# Shaping a Minibinder for the Doc Toxin

A lysine on a loop of the target stands out at this site, because its long side chain offers both a hydrocarbon stem to pack against and a charged tip to pair with. The target is Death on curing protein (Doc toxin) from Methylovulum miyakonense, and the binder is a 79-residue minibinder.

Target sequence: MVNKIYLAQIYFTDLSAYKIRPILVIKELDNDCICLQLTSQYRDNRIKLTNDDLIDGILKTDSLIIVPKNFTLHKTVLKRYIGEIKREKAVDIYKNFCKEIGCNK

Starting binder: FEFEFEDDNEEDKLENIYYLVLILADDYSPRRLAREIIRILRKKGISVSSFRRYFRRFRRSFPGSIDADFFRRFIRYLQ

Computed backbone of the complex, before any changes:
Amino acid sequence: MVNKIYLAQIYFTDLSAYKIRPILVIKELDNDCICLQLTSQYRDNRIKLTNDDLIDGILKTDSLIIVPKNFTLHKTVLKRYIGEIKREKAVDIYKNFCKEIGCNK
Amino acid sequence: FEFEFEDDNEEDKLENIYYLVLILADDYSPRRLAREIIRILRKKGISVSSFRRYFRRFRRSFPGSIDADFFRRFIRYLQ
Repeated sequence: MVNKIYLAQIYFTDLSAYKIRPILVIKELDNDCICLQLTSQYRDNRIKLTNDDLIDGILKTDSLIIVPKNFTLHKTVLKRYIGEIKREKAVDIYKNFCKEIGCNK
Repeated sequence: FEFEFEDDNEEDKLENIYYLVLILADDYSPRRLAREIIRILRKKGISVSSFRRYFRRFRRSFPGSIDADFFRRFIRYLQ
């Protein structure tokens, strides 16, 4: 599951609304995954992700990874596999994530 | 940290439904899926033509596990 992109379907507390978004799994747990969101909207400090960064699958459009915001999601909400990022891209993302949360100098 | 996804806007409504099509494509025929999507669009007050245009924008970016024939048939039933 790690370094793979899935469509995650999340229901909000009122259960009448849901969102489906692509997410990158950065860590697999027993029943959950730690995930980062993909978006098509540019902002500073978001990490660019294009189809050239994939070893498998296809992105709908050029994307950005939101850091350091993350989610712990139950594996069952990951509804559809989209693709897998290249190892060198994963390293870049992990370094940026660690920088944003203050775990590196 | 917020639990909510970021970048929630009007295009998000179309995008949510686009992603729903991708999730359901493994379980539905193109015709059945188009019927379900039309029902959802009507319930949310979104025109079928607007969604059809949105969906067509990504015809070259459709995930490889969903073939071009499925896409073509789904679009044809989506009126």

All structures and outcomes here are computed, so every statement about binding is a prediction from a modeled interface score.

Initially, the binder's first helix lies against the target's Leu7, Ile20 and Pro22, its first and third helices meet the target's loop lysine, Lys60, and its N-terminal tail reaches toward the target's Lys69. Each mutant is made from the baseline, the best design so far, and compared with it. Mutations always refer to the binder.

## 1. E6Y

Glu6, in the binder's tail, forms a salt bridge with target Lys69, packs against target Ile66 and hydrogen-bonds through its backbone to target Gln37. With tyrosine here, predicted binding is far weaker, and the baseline stands. No reliable pose emerges. Trading a carboxylate for a bulky neutral ring probably unseats the tail.

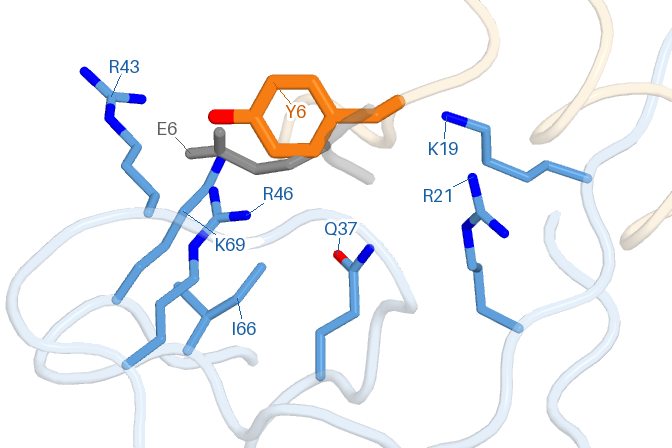
E6Y near target Gln37, Ile66 and Lys69, with the old side chain gray, the new one orange and target residues blue. Here and below, any dashes link polar atoms that lie close in one sampled model; the text goes by what most predictions agree on, which may be fewer bonds.

## 2. Y18W

Tyr18, on the binder's first helix, rests against target Lys60. Tryptophan is predicted to be harmless but no improvement, and is not kept. It also rests on Lys60, suggesting that either ring can cover the lysine's stem.

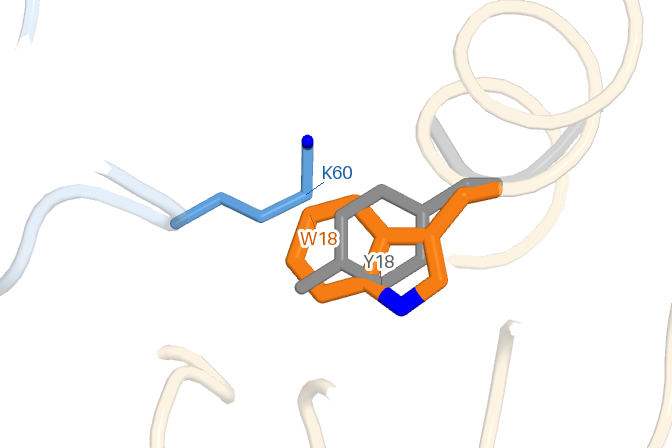
Y18W beside target Lys60.

## 3. G64K

Gly64, in the loop after the binder's third helix, has no lasting contact with the target. The lysine mutant is superior by the score and becomes the baseline. Lys64 makes no lasting contact either. The distant tail rearranges, but it moves similarly in mutant 2 without benefit, so the contacts do not explain the gain.

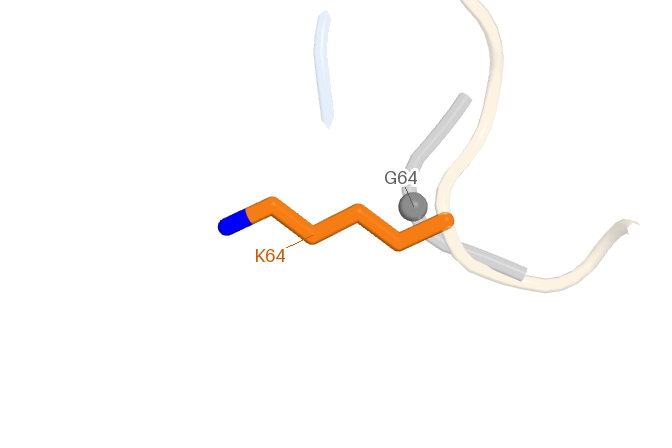
G64K, with no target residue close enough to draw.

## 4. N16Q

Asn16, on the first helix, packs against target Lys19 and hydrogen-bonds to target Arg21 and the backbone of target Ile20. Predicted binding is stronger with glutamine, and N16Q joins the baseline.

Gln16 keeps the Lys19 and Ile20 contacts but gives up Arg21, while binder Asp12 loses its salt bridges. Elsewhere, binder Tyr54, Pro63 and Ser65 gain contacts with target Lys60, Ile82 and Arg80, respectively. The longer amide may let the binder settle differently while still reaching the target's backbone.

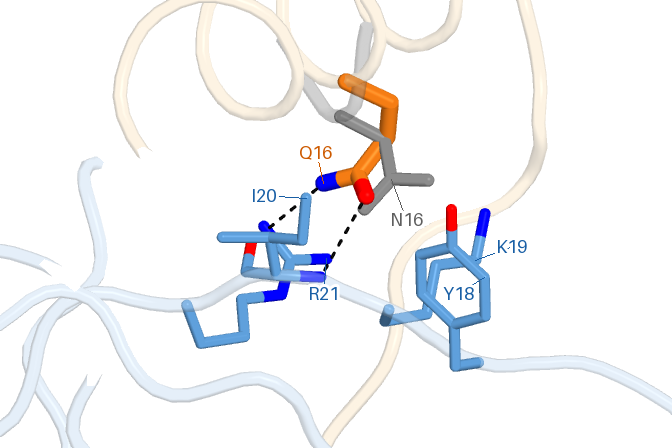
N16Q with target Tyr18, Lys19, Ile20 and Arg21.

## 5. S65I

Binder Ser65, a loop residue, hydrogen-bonds through its backbone to target Arg80, and both packs against target Tyr81 and bonds to its backbone. Isoleucine is predicted to be harmful and is dropped. It only packs against Arg80, and binder Pro63 leaves target Ile82. A small polar residue seems better suited to this strand than a branched hydrocarbon.

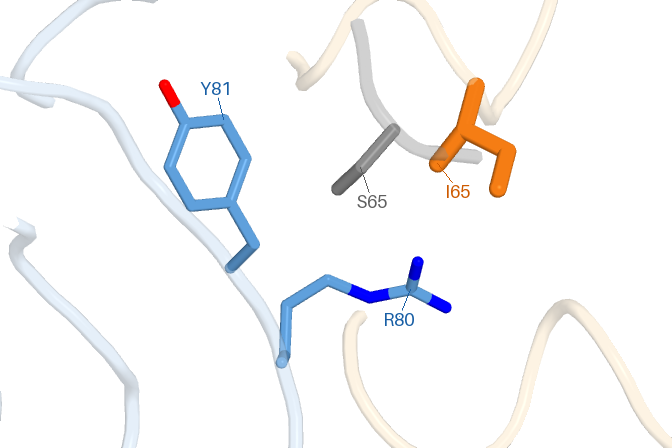
S65I beside target Arg80 and Tyr81.

## 6. F58H

Phe58, on the third helix, lies against target Lys60. The histidine mutant is inferior by the score, so phenylalanine stays. His58 still touches Lys60, but the pose shifts and binder Tyr54 stops packing there. A smaller, more polar ring may cover the lysine less well.

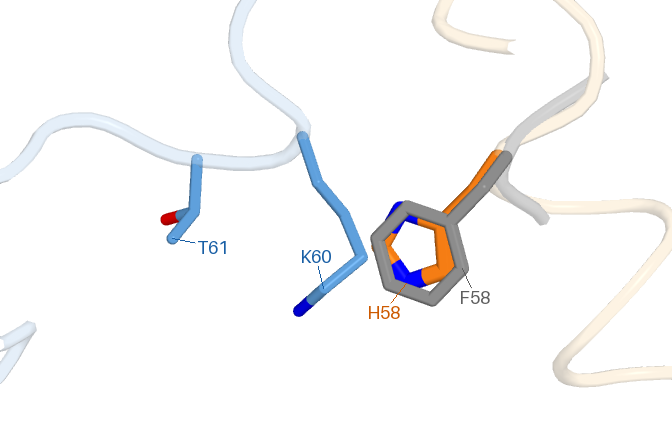
F58H near target Lys60 and Thr61.

## 7. F58M

The same Phe58, with its ring on target Lys60, now becomes methionine. Predicted binding is weaker, and the baseline is unchanged. Met58 reaches Lys60, yet binder Tyr54 loses both its packing and its hydrogen bond to that lysine. Hydrophobicity alone appears insufficient, and a broad, flat ring may help organize these neighbors.

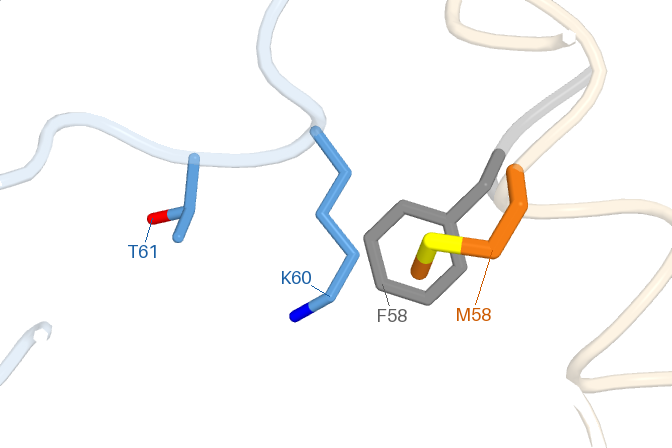
F58M near target Lys60 and Thr61.

## 8. F3L/E4A/S65I

In the binder's tail, Phe3 packs against target Ile10, Ile23, Gln37, Phe71 and Leu73, while Glu4 bonds through its backbone to target Gln37 and pairs with target Arg46. Binder Ser65 holds target Arg80 and Tyr81. Together, the mutations leave predicted binding about the same, and none is kept.

The pose shifts and the tail relocates. Leu3 lies on target Tyr18 and Ile20, and Ala4 touches target Phe12 and pairs backbone to backbone with target Tyr18. Ile65 only grazes its former partners. Since S65I alone is predicted to be harmful, the new tail arrangement may be offsetting its cost.

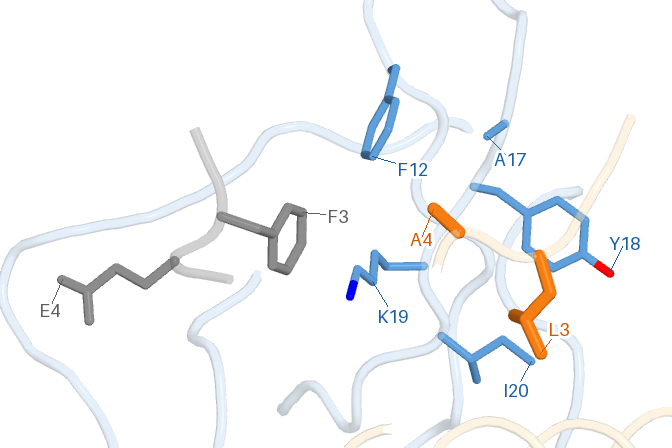
F3L/E4A near target Phe12, Tyr18 and Ile20, with the old binder laid onto the new pose.

## 9. A25I

Ala25, on the first helix, just brushes target Arg80. Isoleucine proves inferior by the score and is discarded. It finds no steady partner, and binder Pro63 and Ser65 lose contacts along target Arg80, Tyr81 and Ile82. The extra bulk may displace the binder's loop.

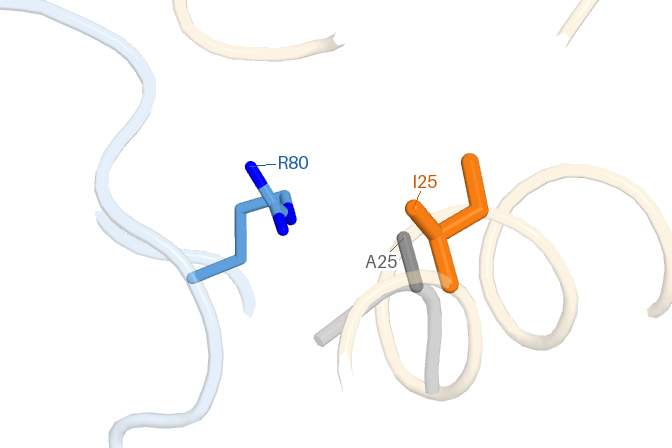
A25I beside target Arg80.

## 10. E2P/F3L/E4A

Binder Glu2 hydrogen-bonds through its backbone to target Lys69. Binder Phe3 sits on the hydrophobic patch around target Phe71, and binder Glu4 pairs with target Arg46. Predicted binding is stronger for this mutant, and all three mutations enter the baseline.

The pose shifts, with the tail again moving to target Tyr18. Pro2 and Ala4 both pair with that residue's backbone, much as a strand would. Pro2 also packs against target Ala17 and Tyr18, Leu3 against target Tyr18 and Ile20, and Ala4 against target Phe12 and Lys19. Unlike in mutant 8, Ser65 is retained and position 2 is proline, so the gain cannot be assigned to one mutation.

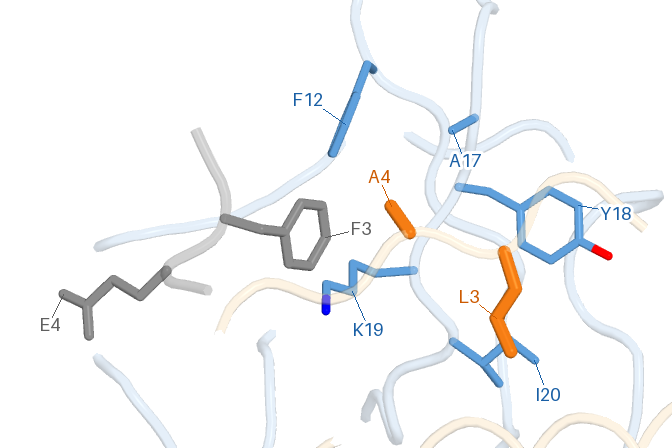
F3L/E4A near target Phe12, Ala17, Tyr18, Lys19 and Ile20, with the old binder laid onto the new pose.

## 11. F1P

Phe1, at the binder's very tip, only grazes target Tyr18. Proline makes little difference by the score and is not adopted. Pro1 packs against target Tyr11, while binder Pro2 loses its packing on target Ala17 and Tyr18, which may amount to an even trade.

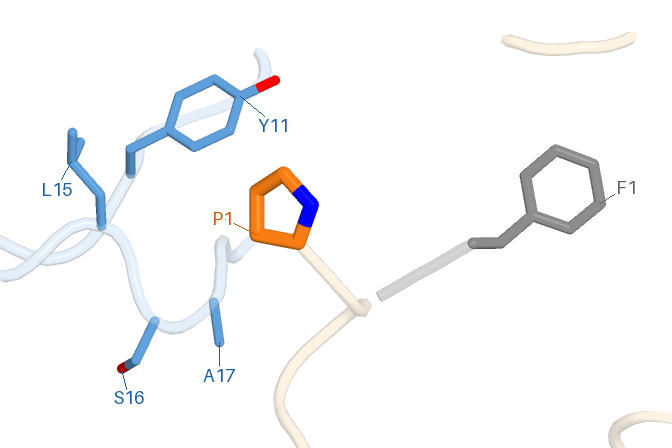
F1P near target Tyr11, Leu15, Ser16 and Ala17, with the old binder laid onto the new pose.

## 12. K44N

Lys44, on the binder's second helix, has no regular partner on the target. Asparagine is predicted to be harmless, and the baseline stays. Asn44 has no partner either, consistent with a position outside the interface.

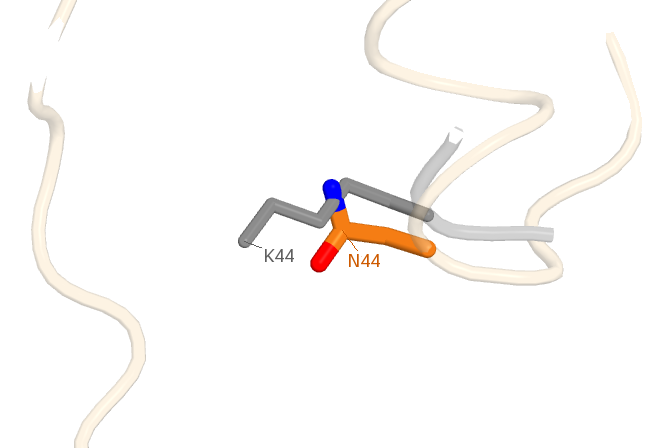
K44N, with no target residue within drawing range.

## 13. F1P/S50A/S61A

Binder Phe1 grazes target Tyr18, and Ser50, on the third helix, has no steady contact. Binder Ser61, in the following loop, packs against target Ile58 and Lys60 and hydrogen-bonds to the latter's backbone. Predicted binding is essentially unchanged, and the set is left behind.

Pro1 reaches target Tyr11 and Ala17, Ala50 stays out of contact, and Ala61 only skims the target's loop. The serine's hydrogen bond seems dispensable, at least in this combination.

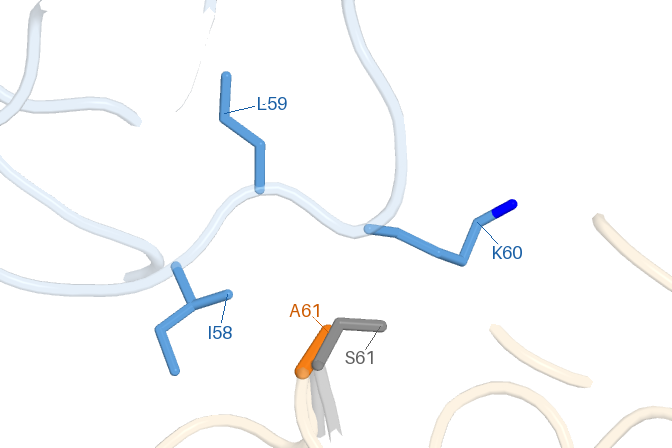
S61A beside target Ile58, Leu59 and Lys60.

## 14. E6F/Y19E/L20Q

Binder Glu6 now lies against target Lys19. On the first helix, Tyr19 packs against target Leu7, Ile20, Pro22 and Lys60, and Leu20 against target Ile20. This mutant is far inferior by the score and is rejected.

The model cannot place it with confidence. Putting charged and polar groups on a hydrophobic patch is a likely cause, but an aromatic at position 6 also fared badly in mutant 1, so the effects cannot be separated.

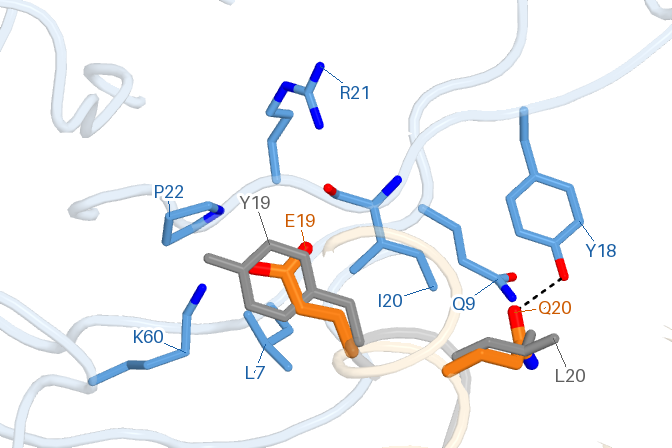
Y19E/L20Q among target residues including Leu7, Ile20, Pro22 and Lys60.

## 15. D7G

Asp7, in the binder's tail, makes only glancing contact with target Lys19. Predicted binding holds level with glycine, which is not carried forward. Gly7 has no steady contact, while binder Asp8 forms a salt bridge with Lys19. The side chain at position 7 apparently matters little in this pose.

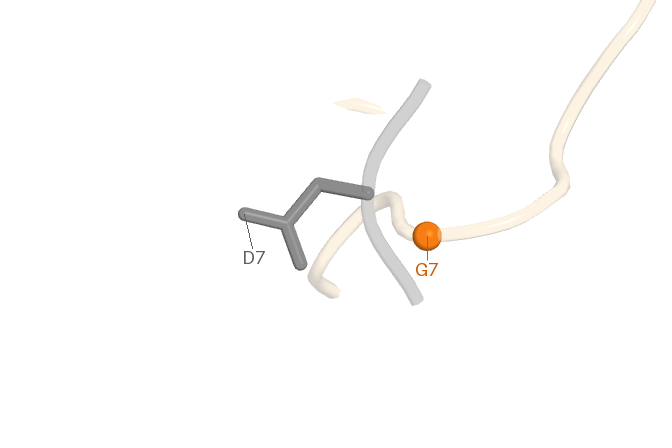
D7G, with no target residue near enough to show.

## 16. F58Y

Binder Phe58, still resting on target Lys60, becomes tyrosine. The mutation is predicted to be harmless, without earning a place in the baseline. Tyr58 packs against the same lysine. Alongside the histidine and methionine mutants, this suggests that the position prefers a six-membered aromatic ring.

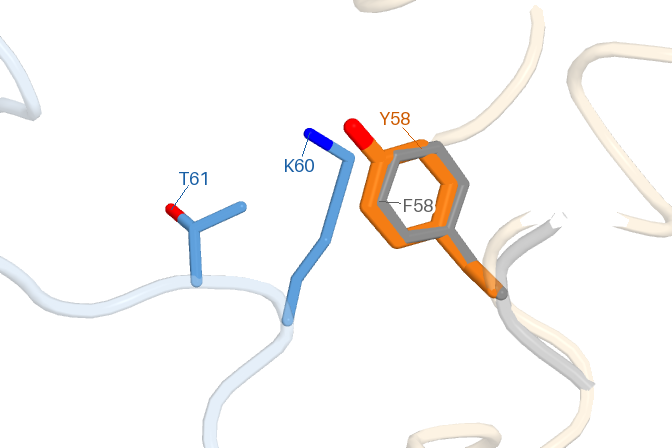
F58Y near target Lys60 and Thr61.

## 17. A4K

Binder Ala4 touches target Phe12 and Lys19 and pairs with the backbone of target Tyr18. The lysine mutant is about equal by the score, so alanine remains. Lys4 keeps the backbone pairing and packs against target Phe12 and Ala17. The main chain probably matters more here than the side chain.

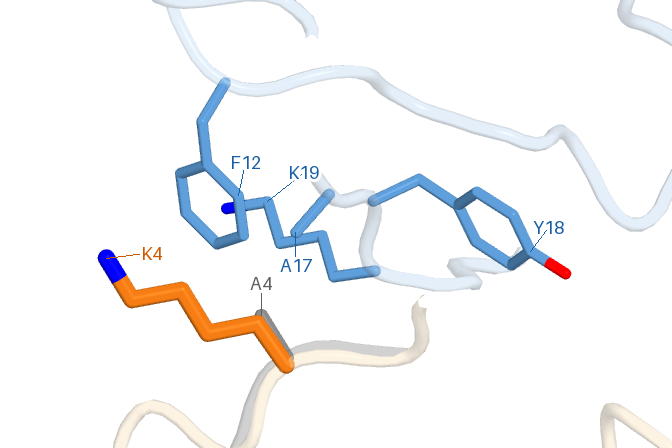
A4K with target Phe12, Ala17, Tyr18 and Lys19.

## 18. D8L/F58H/S65I

Asp8, in the binder's tail, has no steady contact. Binder Phe58 covers target Lys60, and binder Ser65 bonds to target Arg80 and Tyr81. Predicted binding is much weaker, and the mutant is set aside.

Leu8 reaches target Lys19 and His58 stays on Lys60, but Ile65 hardly meets Arg80. The pose shifts, and binder Pro2 loses its hold on target Ala17 and Tyr18. F58H and S65I are each predicted to be harmful alone, so their costs may add. The role of D8L is unresolved.

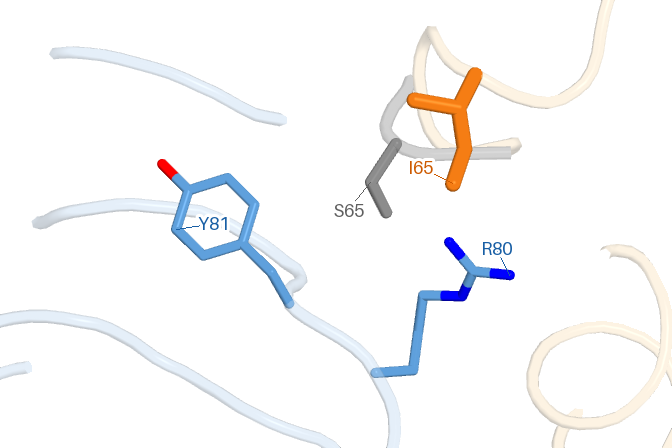
S65I within the triple mutant, beside target Arg80 and Tyr81.

## The resulting design

The best design overall is mutant 10, carrying E2P/F3L/E4A/N16Q/G64K. It is far superior to the start by the score, and its interface is modeled with confidence.

Final binder: FPLAFEDDNEEDKLEQIYYLVLILADDYSPRRLAREIIRILRKKGISVSSFRRYFRRFRRSFPKSIDADFFRRFIRYLQ

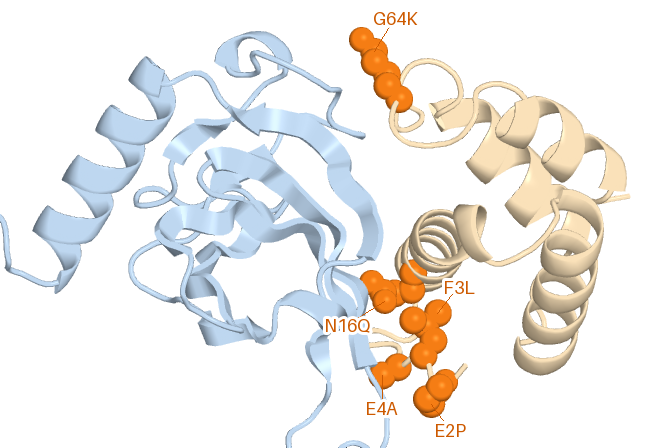
The whole final complex, with the target pale blue, the binder pale orange and side chains that differ from the start as orange spheres.

## What this target wants

The predictions favor a first helix that sets hydrophobic Tyr19, Leu20, Leu22 and Ile23 on the patch formed by target Leu7, Ile20 and Pro22. Glutamine is preferred to asparagine at binder position 16, where it bonds to the target's backbone.

Around target Lys60, they favor aromatics: tyrosine or tryptophan at binder position 18, and phenylalanine or tyrosine at 58. Binder Tyr54 and Glu15 supply a hydrogen bond and a salt bridge in the model, though neither is varied.

At target Arg80 and Tyr81, they favor small, hydrogen-bonding Ser65, with binder Asp26 pairing with the arginine. The preferred tail, Pro2, Leu3 and Ala4, runs along the backbone of target Tyr18. Lysine at binder position 64 is predicted to be helpful for reasons that remain unclear.

The predictions argue against isoleucine at binder positions 25 and 65, and against histidine or methionine at 58. With less certainty about the final pose, they also discourage aromatics at 6 and polar replacements at 19 and 20.